Engineer: The target is a sulfurtransferase TusA family protein from the Terrabacteria group.

Target sequence: MSASVEELKAIATPVVVDARGVSCPGPILAAKKQIAGVTVGNVMEVLATDSGTLKDIPAWCRKMGHDFLGSFEEAGAIHLFLRKAK

Starting minibinder: SNGEEESEEERVRRVKRLIRILIRRRLNISEYVIDKAVDVMYDMFVDSEEDVRDFFRRLKSKKQLKEFLIGLFEDYEDDEEEREILKELKRAQ

In silico complex, binder last:
């Protein structure tokens, strides 16, 4: 985990991908679909309930060259943050 | 290979081979489509045999695997090759 929960919560205007209630492979596919509309340098936030996202999103970021910033769990949801790097 | 340095190319082939086996066991689709899916999956999602086994373990059904594979190619529908891949995936049993 790279950033603190407080730092993640302070990120202004992330592009939000809401994948709560969706099981594998829905969340990673939703992230893949939406990242095309994110400007390089901006942050995308994925909301999920499937714990597999904690493995899938960081791995996808690593493979695609995006910056995985961190995650936290709150109110029954996982919040995952990444910055589009290219 | 035990105790010896495995090249990056050898490691990649080993990981891709596992992906191929796991897809082939679950879906009746052409080797061509399997090969394309293996490359995309390796390029986007997994880096090790452990990652591959974990991902496939979480795909509970043929339907989920089929959904995943369709999702890999849907953004490229304007390509004739990708349209043919999608047709095969959508009708796969």
């Amino acid at each position: 985990m790279s950033a603190s929960v407080e730092e993640l919560k302070a990120i202004a205007t992330p592009v939000v991908v809401d994948a709560r209630g969706v099981s594998c492979p829905g969340p990673i596919l939703a992230a893949k679909k939406q990242i095309a509309g994110v400007t390089v340098g901006n942050v995308m936030e994925v909301l999920a309930t499937d714990s597999g996202t904690l493995k899938d999103i960081p791995a996808w970021c690593r493979k695609m060259g995006h910056d995985f910033l961190g995650s936290f769990e709150e109110a029954g949801a996982i919040h995952l943050f990444l910055r589009k790097a290219k | 290979s035990n105790g010896e340095e495995e090249s990056e190319e050898e490691r990649v082939r080993r990981v891709k081979r596992l992906i191929r086996i796991l897809i082939r066991r679950r879906l009746n689709i052409s080797e061509y489509v399997i090969d394309k899916a293996v490359d995309v999956m390796y390029d986007m999602f997994v880096d090790s045999e452990e990652d591959v086994r974990d991902f496939f373990r979480r795909l509970k059904s043929k339907k989920q695997l089929k959904e995943f594979l369709i999702g890999l190619f849907e953004d490229y529908e304007d390509d004739e090759e990708e349209r043919e891949i999608l047709k095969e995936l959508k009708r796969a049993q």

Analyst: No affinity experiments back what follows; structures and outcomes alike are predictions.

Engineer: The first step is D43N with D51E. What do the old residues touch?

Analyst: Binder Asp43, in helix 2, grazes target Lys63 and Met64, while Asp51, in helix 3, just reaches target Arg62. The variant is expected to be a stronger binder and becomes the parent sequence. Asn43 stays peripheral and binder Phe68 loses target Leu29, but Glu51 forms a salt bridge with Arg62. Its extra reach may explain the gain, though neither change is tested alone.

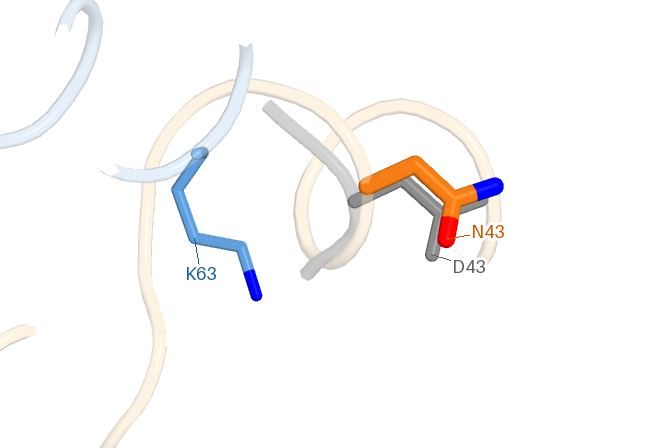
D43N near target Lys63, with the old side chain gray, the new one orange and target residues blue. Here and below, any dashes link polar atoms that lie close in one sampled model; some don't hold up in repeat predictions, and the text doesn't count them.

Engineer: What about D47F and E67D?

Analyst: The binder's loop residue Asp47 pairs with target Lys63, and Glu67, in helix 4, rests on target Pro25. These changes are expected to hurt badly, leaving no reliable binding arrangement. Phenylalanine cannot replace a salt bridge, and aspartate may be too short for the proline.

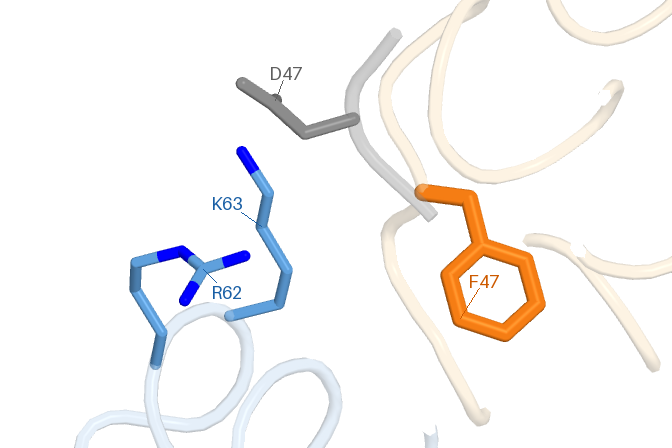
D47F with target Arg62 and Lys63.

Engineer: And F45V with D54N?

Analyst: Binder Phe45, in helix 2, lies against target Ile28 and Trp60; Asp54, in helix 3, bridges to target Lys55. A far weaker binder is expected, and its position is uncertain. Valine probably covers too little of that hydrophobic patch, while asparagine gives up a charge.

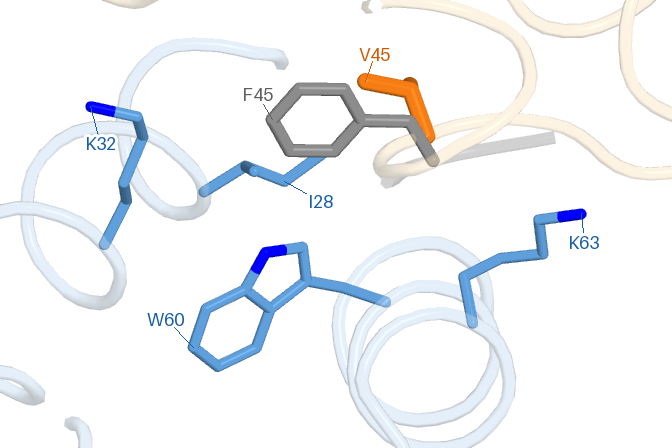
F45V among target Ile28, Lys32, Trp60 and Lys63.

Engineer: How do M44P and G71D fare?

Analyst: Binder Met44, in helix 2, contacts target Lys32 and Met64, and Gly71, in helix 4, skims target Leu29 and Lys32. The pair is expected to hurt greatly, with no dependable complex emerging. Proline could distort its helix, and aspartate might crowd a spot that had no side chain.

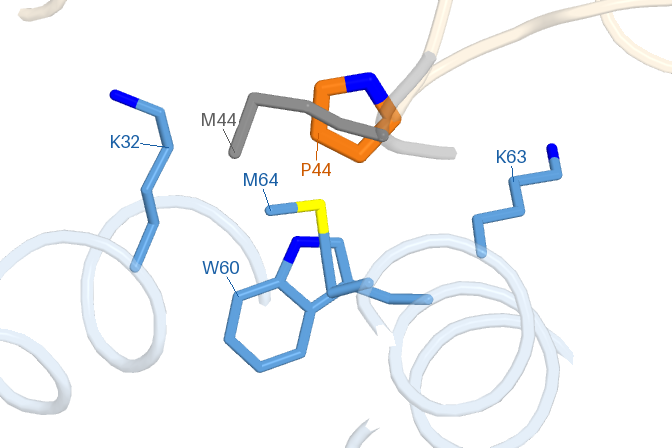
M44P beside target Lys32, Trp60, Lys63 and Met64.

Engineer: Suppose we make F55R and D75E.

Analyst: Binder Phe55, in helix 3, meets target Cys24, Ile28 and Asp56, and the loop residue Asp75 pairs with target Lys32. This is expected to be a much weaker binder, which cannot be placed with confidence. Glutamate preserves the charge, so the likelier culprit is arginine entering a partly hydrophobic site.

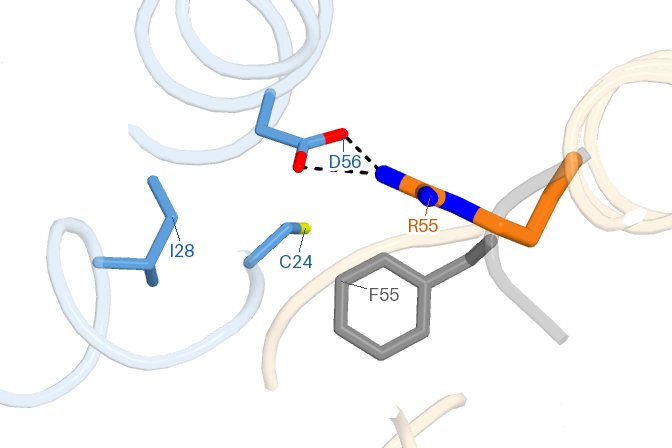
F55R with target Cys24, Ile28 and Asp56.

Engineer: What happens with M44L, D47A and D54L?

Analyst: Binder Met44 sits against target Lys32 and Met64, while Asp47 and Asp54 bridge to target Lys63 and Lys55. Together the changes are expected to hurt severely, and the binding geometry is unresolved. Removing acids that face lysines plausibly costs attraction, but the blame cannot be divided.

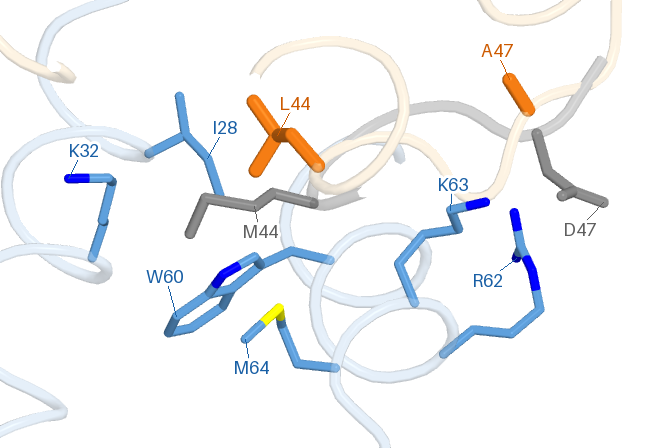
M44L and D47A, overlaid on the earlier design's pose, near target Lys32, Arg62, Lys63 and Met64.

Engineer: Take D54H with D75Y.

Analyst: Binder Asp54 and Asp75 form salt bridges to target Lys55 and Lys32, respectively. Predicted binding is about the same, so the parent sequence stays. His54 leans on Lys55, and Tyr75 reaches target Ala36. Either the new packing compensates or those bridges matter little, which suggests that losing Asp54's charge does not by itself explain the earlier setbacks.

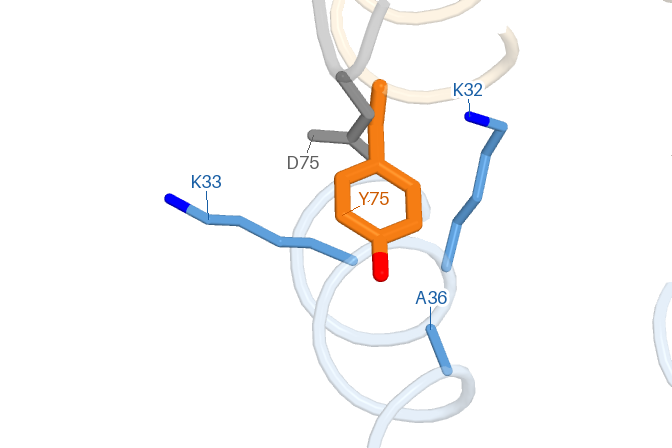
D75Y near target Lys32, Lys33 and Ala36.

Engineer: What do V12E, M44E and F68L do?

Analyst: Binder Val12, in helix 1, has no persistent target contact. Met44 touches target Lys32 and Met64, and Phe68, in helix 4, touches target Pro25. The changes are expected to help, and all enter the parent sequence. Glu12 stays off the interface, Leu68 keeps Pro25, and Glu44 retains Met64 while forming a salt bridge with Lys32. Glutamate may suit this spot because it combines methylene groups for packing with a charged tip, though the credit belongs to the set.

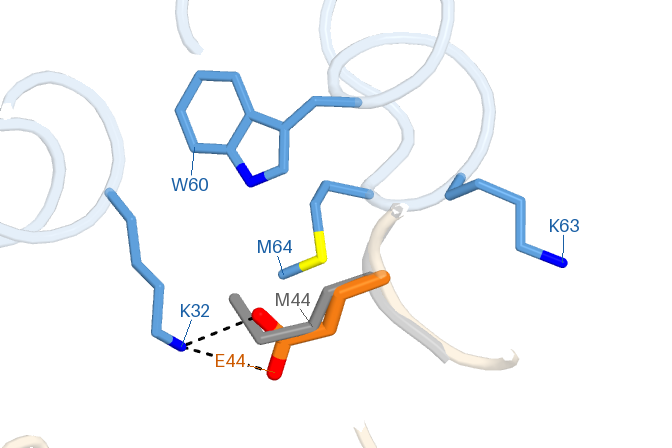
M44E with target Lys32, Trp60, Lys63 and Met64.

Engineer: How about R58N, E67T and L68F?

Analyst: Binder Arg58, in helix 3, lies along target Cys24 and Gly52 and pairs with target Asp56. Binder Glu67 and Leu68 both contact target Pro25. We expect a far weaker binder, with no trustworthy docking arrangement. Asparagine lacks arginine's reach and charge, a plausible cause, although the changes beside Pro25 may contribute.

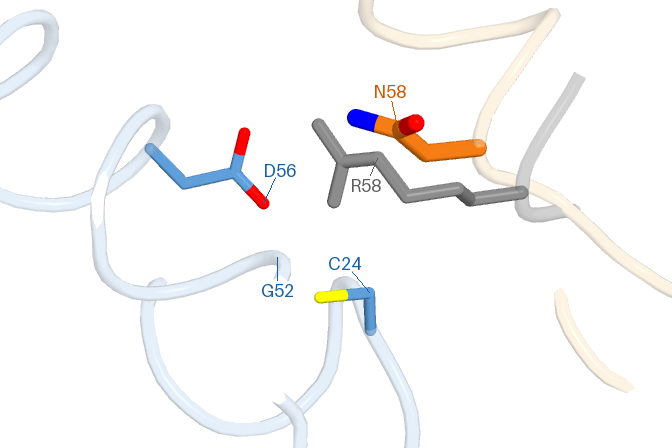
R58N with target Cys24, Gly52 and Asp56.

Engineer: And E44Y, F45Y and E67D together?

Analyst: On the binder, Glu44 engages target Lys32 and Met64, Phe45 covers target Ile28 and Trp60, and Glu67 meets target Pro25. This combination is expected to hurt substantially. Tyr44 keeps only Met64. Tyr45 keeps Ile28 but trades Trp60 for a hydrogen bond to target Asp56, and Asp67 merely brushes Pro25 and target Leu29.

Binder Gly71 and Leu72 pick up Lys32, but binder Phe55 loses Ile28 and Asp56, and Arg58 loses target Cys24. The new hydrogen bonds apparently do not repay the disturbed packing and lost salt bridge.

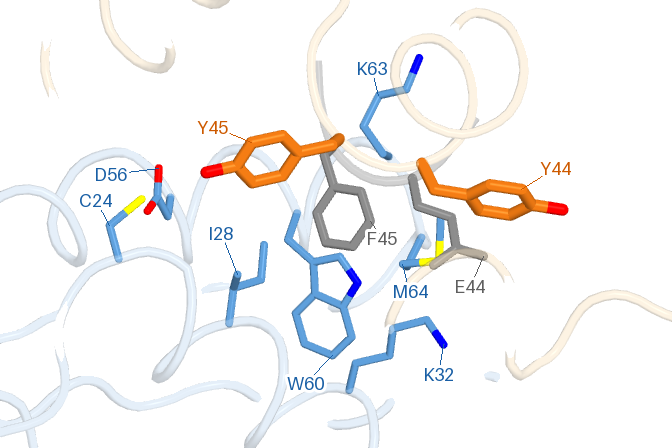
F45Y and E44Y among target Ile28, Lys32, Asp56, Trp60 and Met64.

Engineer: What comes of R58Y with Q64E?

Analyst: Binder Arg58 contacts target Cys24, Gly52 and Asp56, while Gln64, in helix 4, hydrogen-bonds to the backbone of Cys24. A much weaker binder is expected, without a credible placement. Tyrosine cannot supply the salt bridge to Asp56, and glutamate lacks glutamine's hydrogen-bond donor; either could matter.

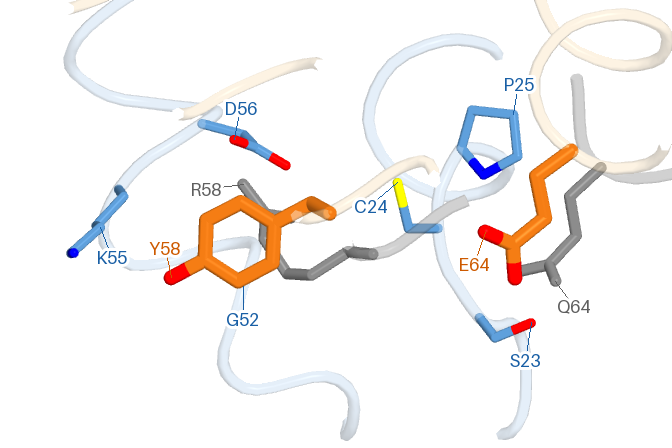
R58Y and Q64E near target Cys24, Pro25, Gly52 and Asp56.

Engineer: Consider V38A and M41F.

Analyst: Binder Val38 and Met41, both in helix 2, make no lasting contact with the target. The result is expected to be a stronger binder, and both changes join the parent sequence. Neither new residue holds a target contact, but binder Phe55 gains target Pro25. Repacking within the binder is possible, though the contacts do not establish the cause.

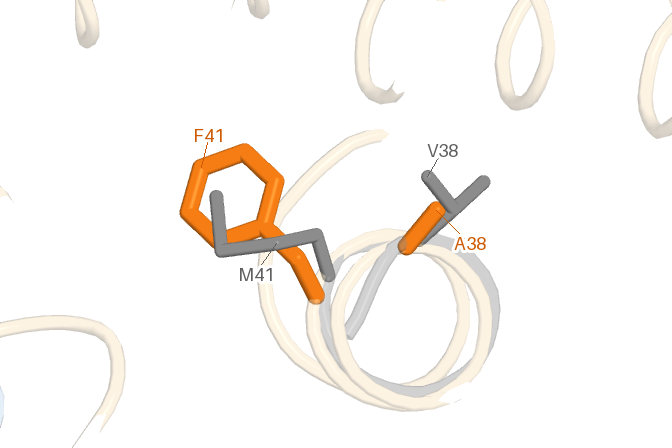
V38A and M41F, with no target residue close enough to draw.

Engineer: Where do E44D, E67K and L68F lead?

Analyst: Binder Glu44 pairs with target Lys32 and touches Met64; Glu67 and Leu68 rest on target Pro25. These changes are expected to hurt. Asp44 keeps Met64 but loses the bridge, perhaps for lack of reach, while binder Phe45 and Asp75 pick up Lys32. Lys67 and Phe68 retain Pro25, and Phe68 adds target Leu29, yet binder Phe55 loses Pro25. The added contacts seem not to offset the losses.

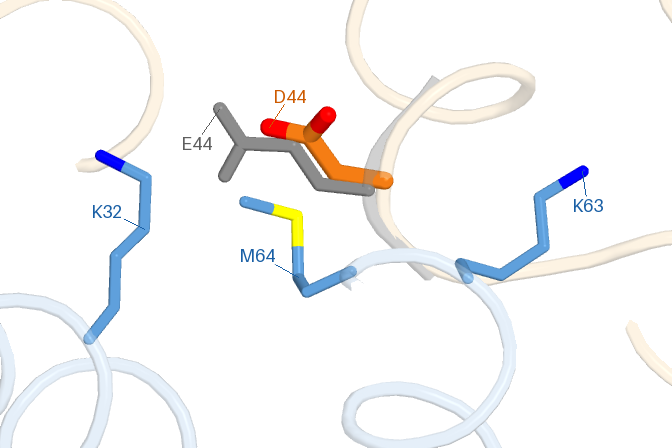
E44D beside target Lys32, Lys63 and Met64.

Engineer: What about N43D and Q64G?

Analyst: Binder Asn43 grazes target Lys63 and Met64. Binder Gln64 hydrogen-bonds to target Cys24's backbone and lies against Pro25. The variant is expected to be a far weaker binder. Asp43 remains marginal, and Gly64 hardly reaches either former partner.

Binder Glu44 shifts from target Met64 toward Lys32 and Trp60, and Leu68 gains target Leu29. Binder Phe45 loses Trp60, and Val46 loses its backbone hydrogen bond to Lys63. Glutamine may therefore help position the whole interface, though the reversion at 43 could contribute.

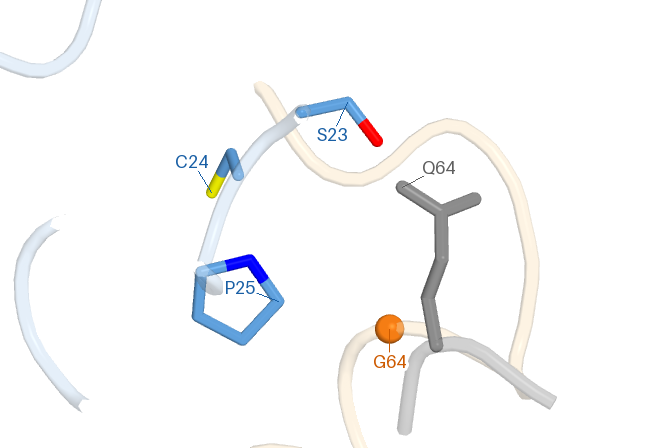
Q64G with target Ser23, Cys24 and Pro25.

Engineer: How does E51F with R58K compare?

Analyst: Binder Glu51 bridges to target Arg62, and Arg58 engages target Cys24, Gly52 and Asp56. A weaker binder is expected. Phe51 swaps its bridge for contact with Asp56 and target Ala59. Lys58 keeps Cys24 and the Asp56 bridge but misses Gly52. Binder Asp47 also loses target Lys63, and Glu44 moves from target Met64 toward Lys32. Poorer charge pairing around Arg62 and Lys63 is a likely factor.

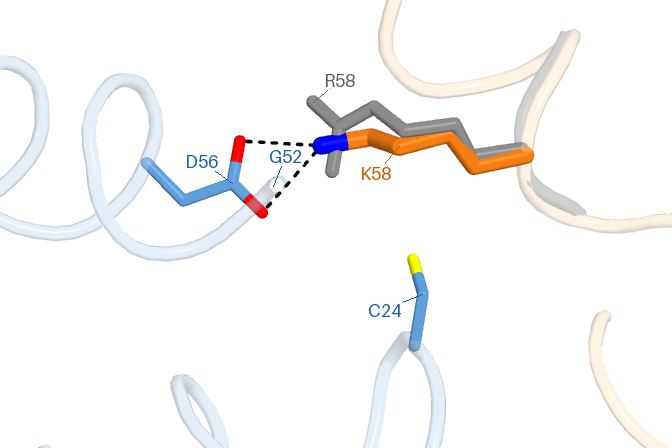
R58K with target Cys24, Gly52 and Asp56.

Engineer: And D47G with Q64W?

Analyst: Binder Asp47 now pairs with both target Arg62 and Lys63, while Gln64 holds target Cys24's backbone and touches Pro25. The changes are expected to hurt a great deal. Gly47 loses hold of the target, and Trp64 covers target Ser23, Cys24 and Pro25 without the hydrogen bond.

Binder Val46 and Glu51 gain target Ala59, and Glu44 trades target Met64 for Trp60. However, binder Phe45 loses Trp60, and Val46 loses its bond to Lys63. Added bulk seems a poor substitute for specific polar pairing.

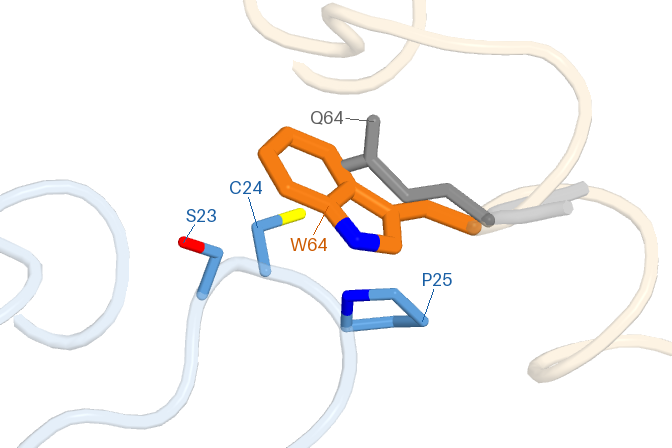
Q64W with target Ser23, Cys24 and Pro25.

Engineer: What do I29V and D75P give?

Analyst: Both sit in binder loops: Ile29 has no regular target partner, and Asp75 only brushes target Lys33. Binding is expected to be essentially unchanged, and the parent sequence stands. Neither Val29 nor Pro75 keeps a target contact, so there is probably little here to lose.

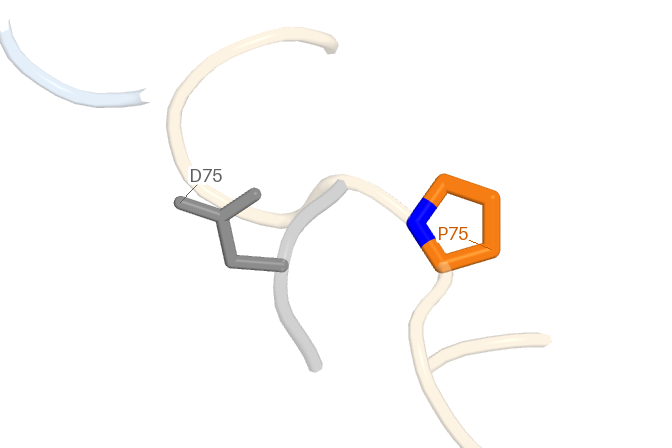
D75P, with the old binder overlaid on the new pose and no target residue close enough to draw.

Engineer: Which design comes out best overall?

Analyst: The one carrying V12E, V38A, M41F, D43N, M44E, D51E and F68L. It is expected to be a far stronger binder than the start, and its interface is predicted with confidence.

Final sequence: SNGEEESEEERERRVKRLIRILIRRRLNISEYVIDKAADVFYNEFVDSEEEVRDFFRRLKSKKQLKELLIGLFEDYEDDEEEREILKELKRAQ

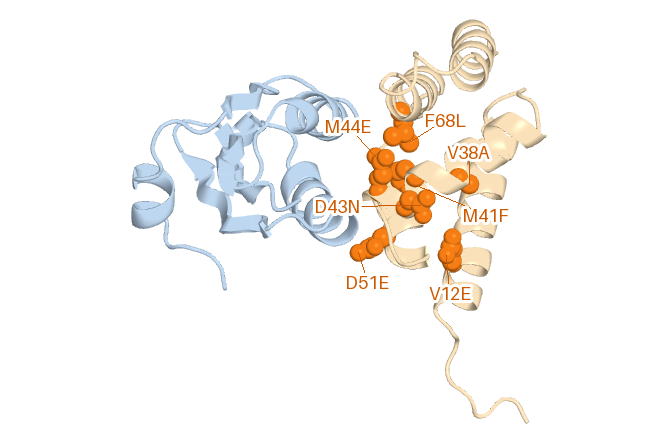
The final complex, with the target pale blue, the binder pale orange and side chains that differ from the start as orange spheres.

Engineer: So what does this target want from a binder?

Analyst: The predictions favor hydrophobic packing flanked by matched charges. Binder Phe45 covers target Ile28 and Trp60, while binder Phe55, Leu59, Glu67 and Leu68 gather around target Pro25. Acids suit the basic residues: binder Glu44 for target Lys32, Asp47 for Arg62 and Lys63, and Glu51 for Arg62. Binder Arg58 answers target Asp56, Gln64 bonds to target Cys24's backbone, and the backbones of binder Tyr42 and Val46 hold target Lys63.

Binder positions 29, 54 and 75 look more tolerant. The predictions disfavor shrinking or adding polarity to the central phenylalanines, removing the acids at 44, 47 and 51, shortening Glu44 or Glu67, and replacing Arg58 or Gln64. Because every step combines changes, these preferences for individual positions remain inferences.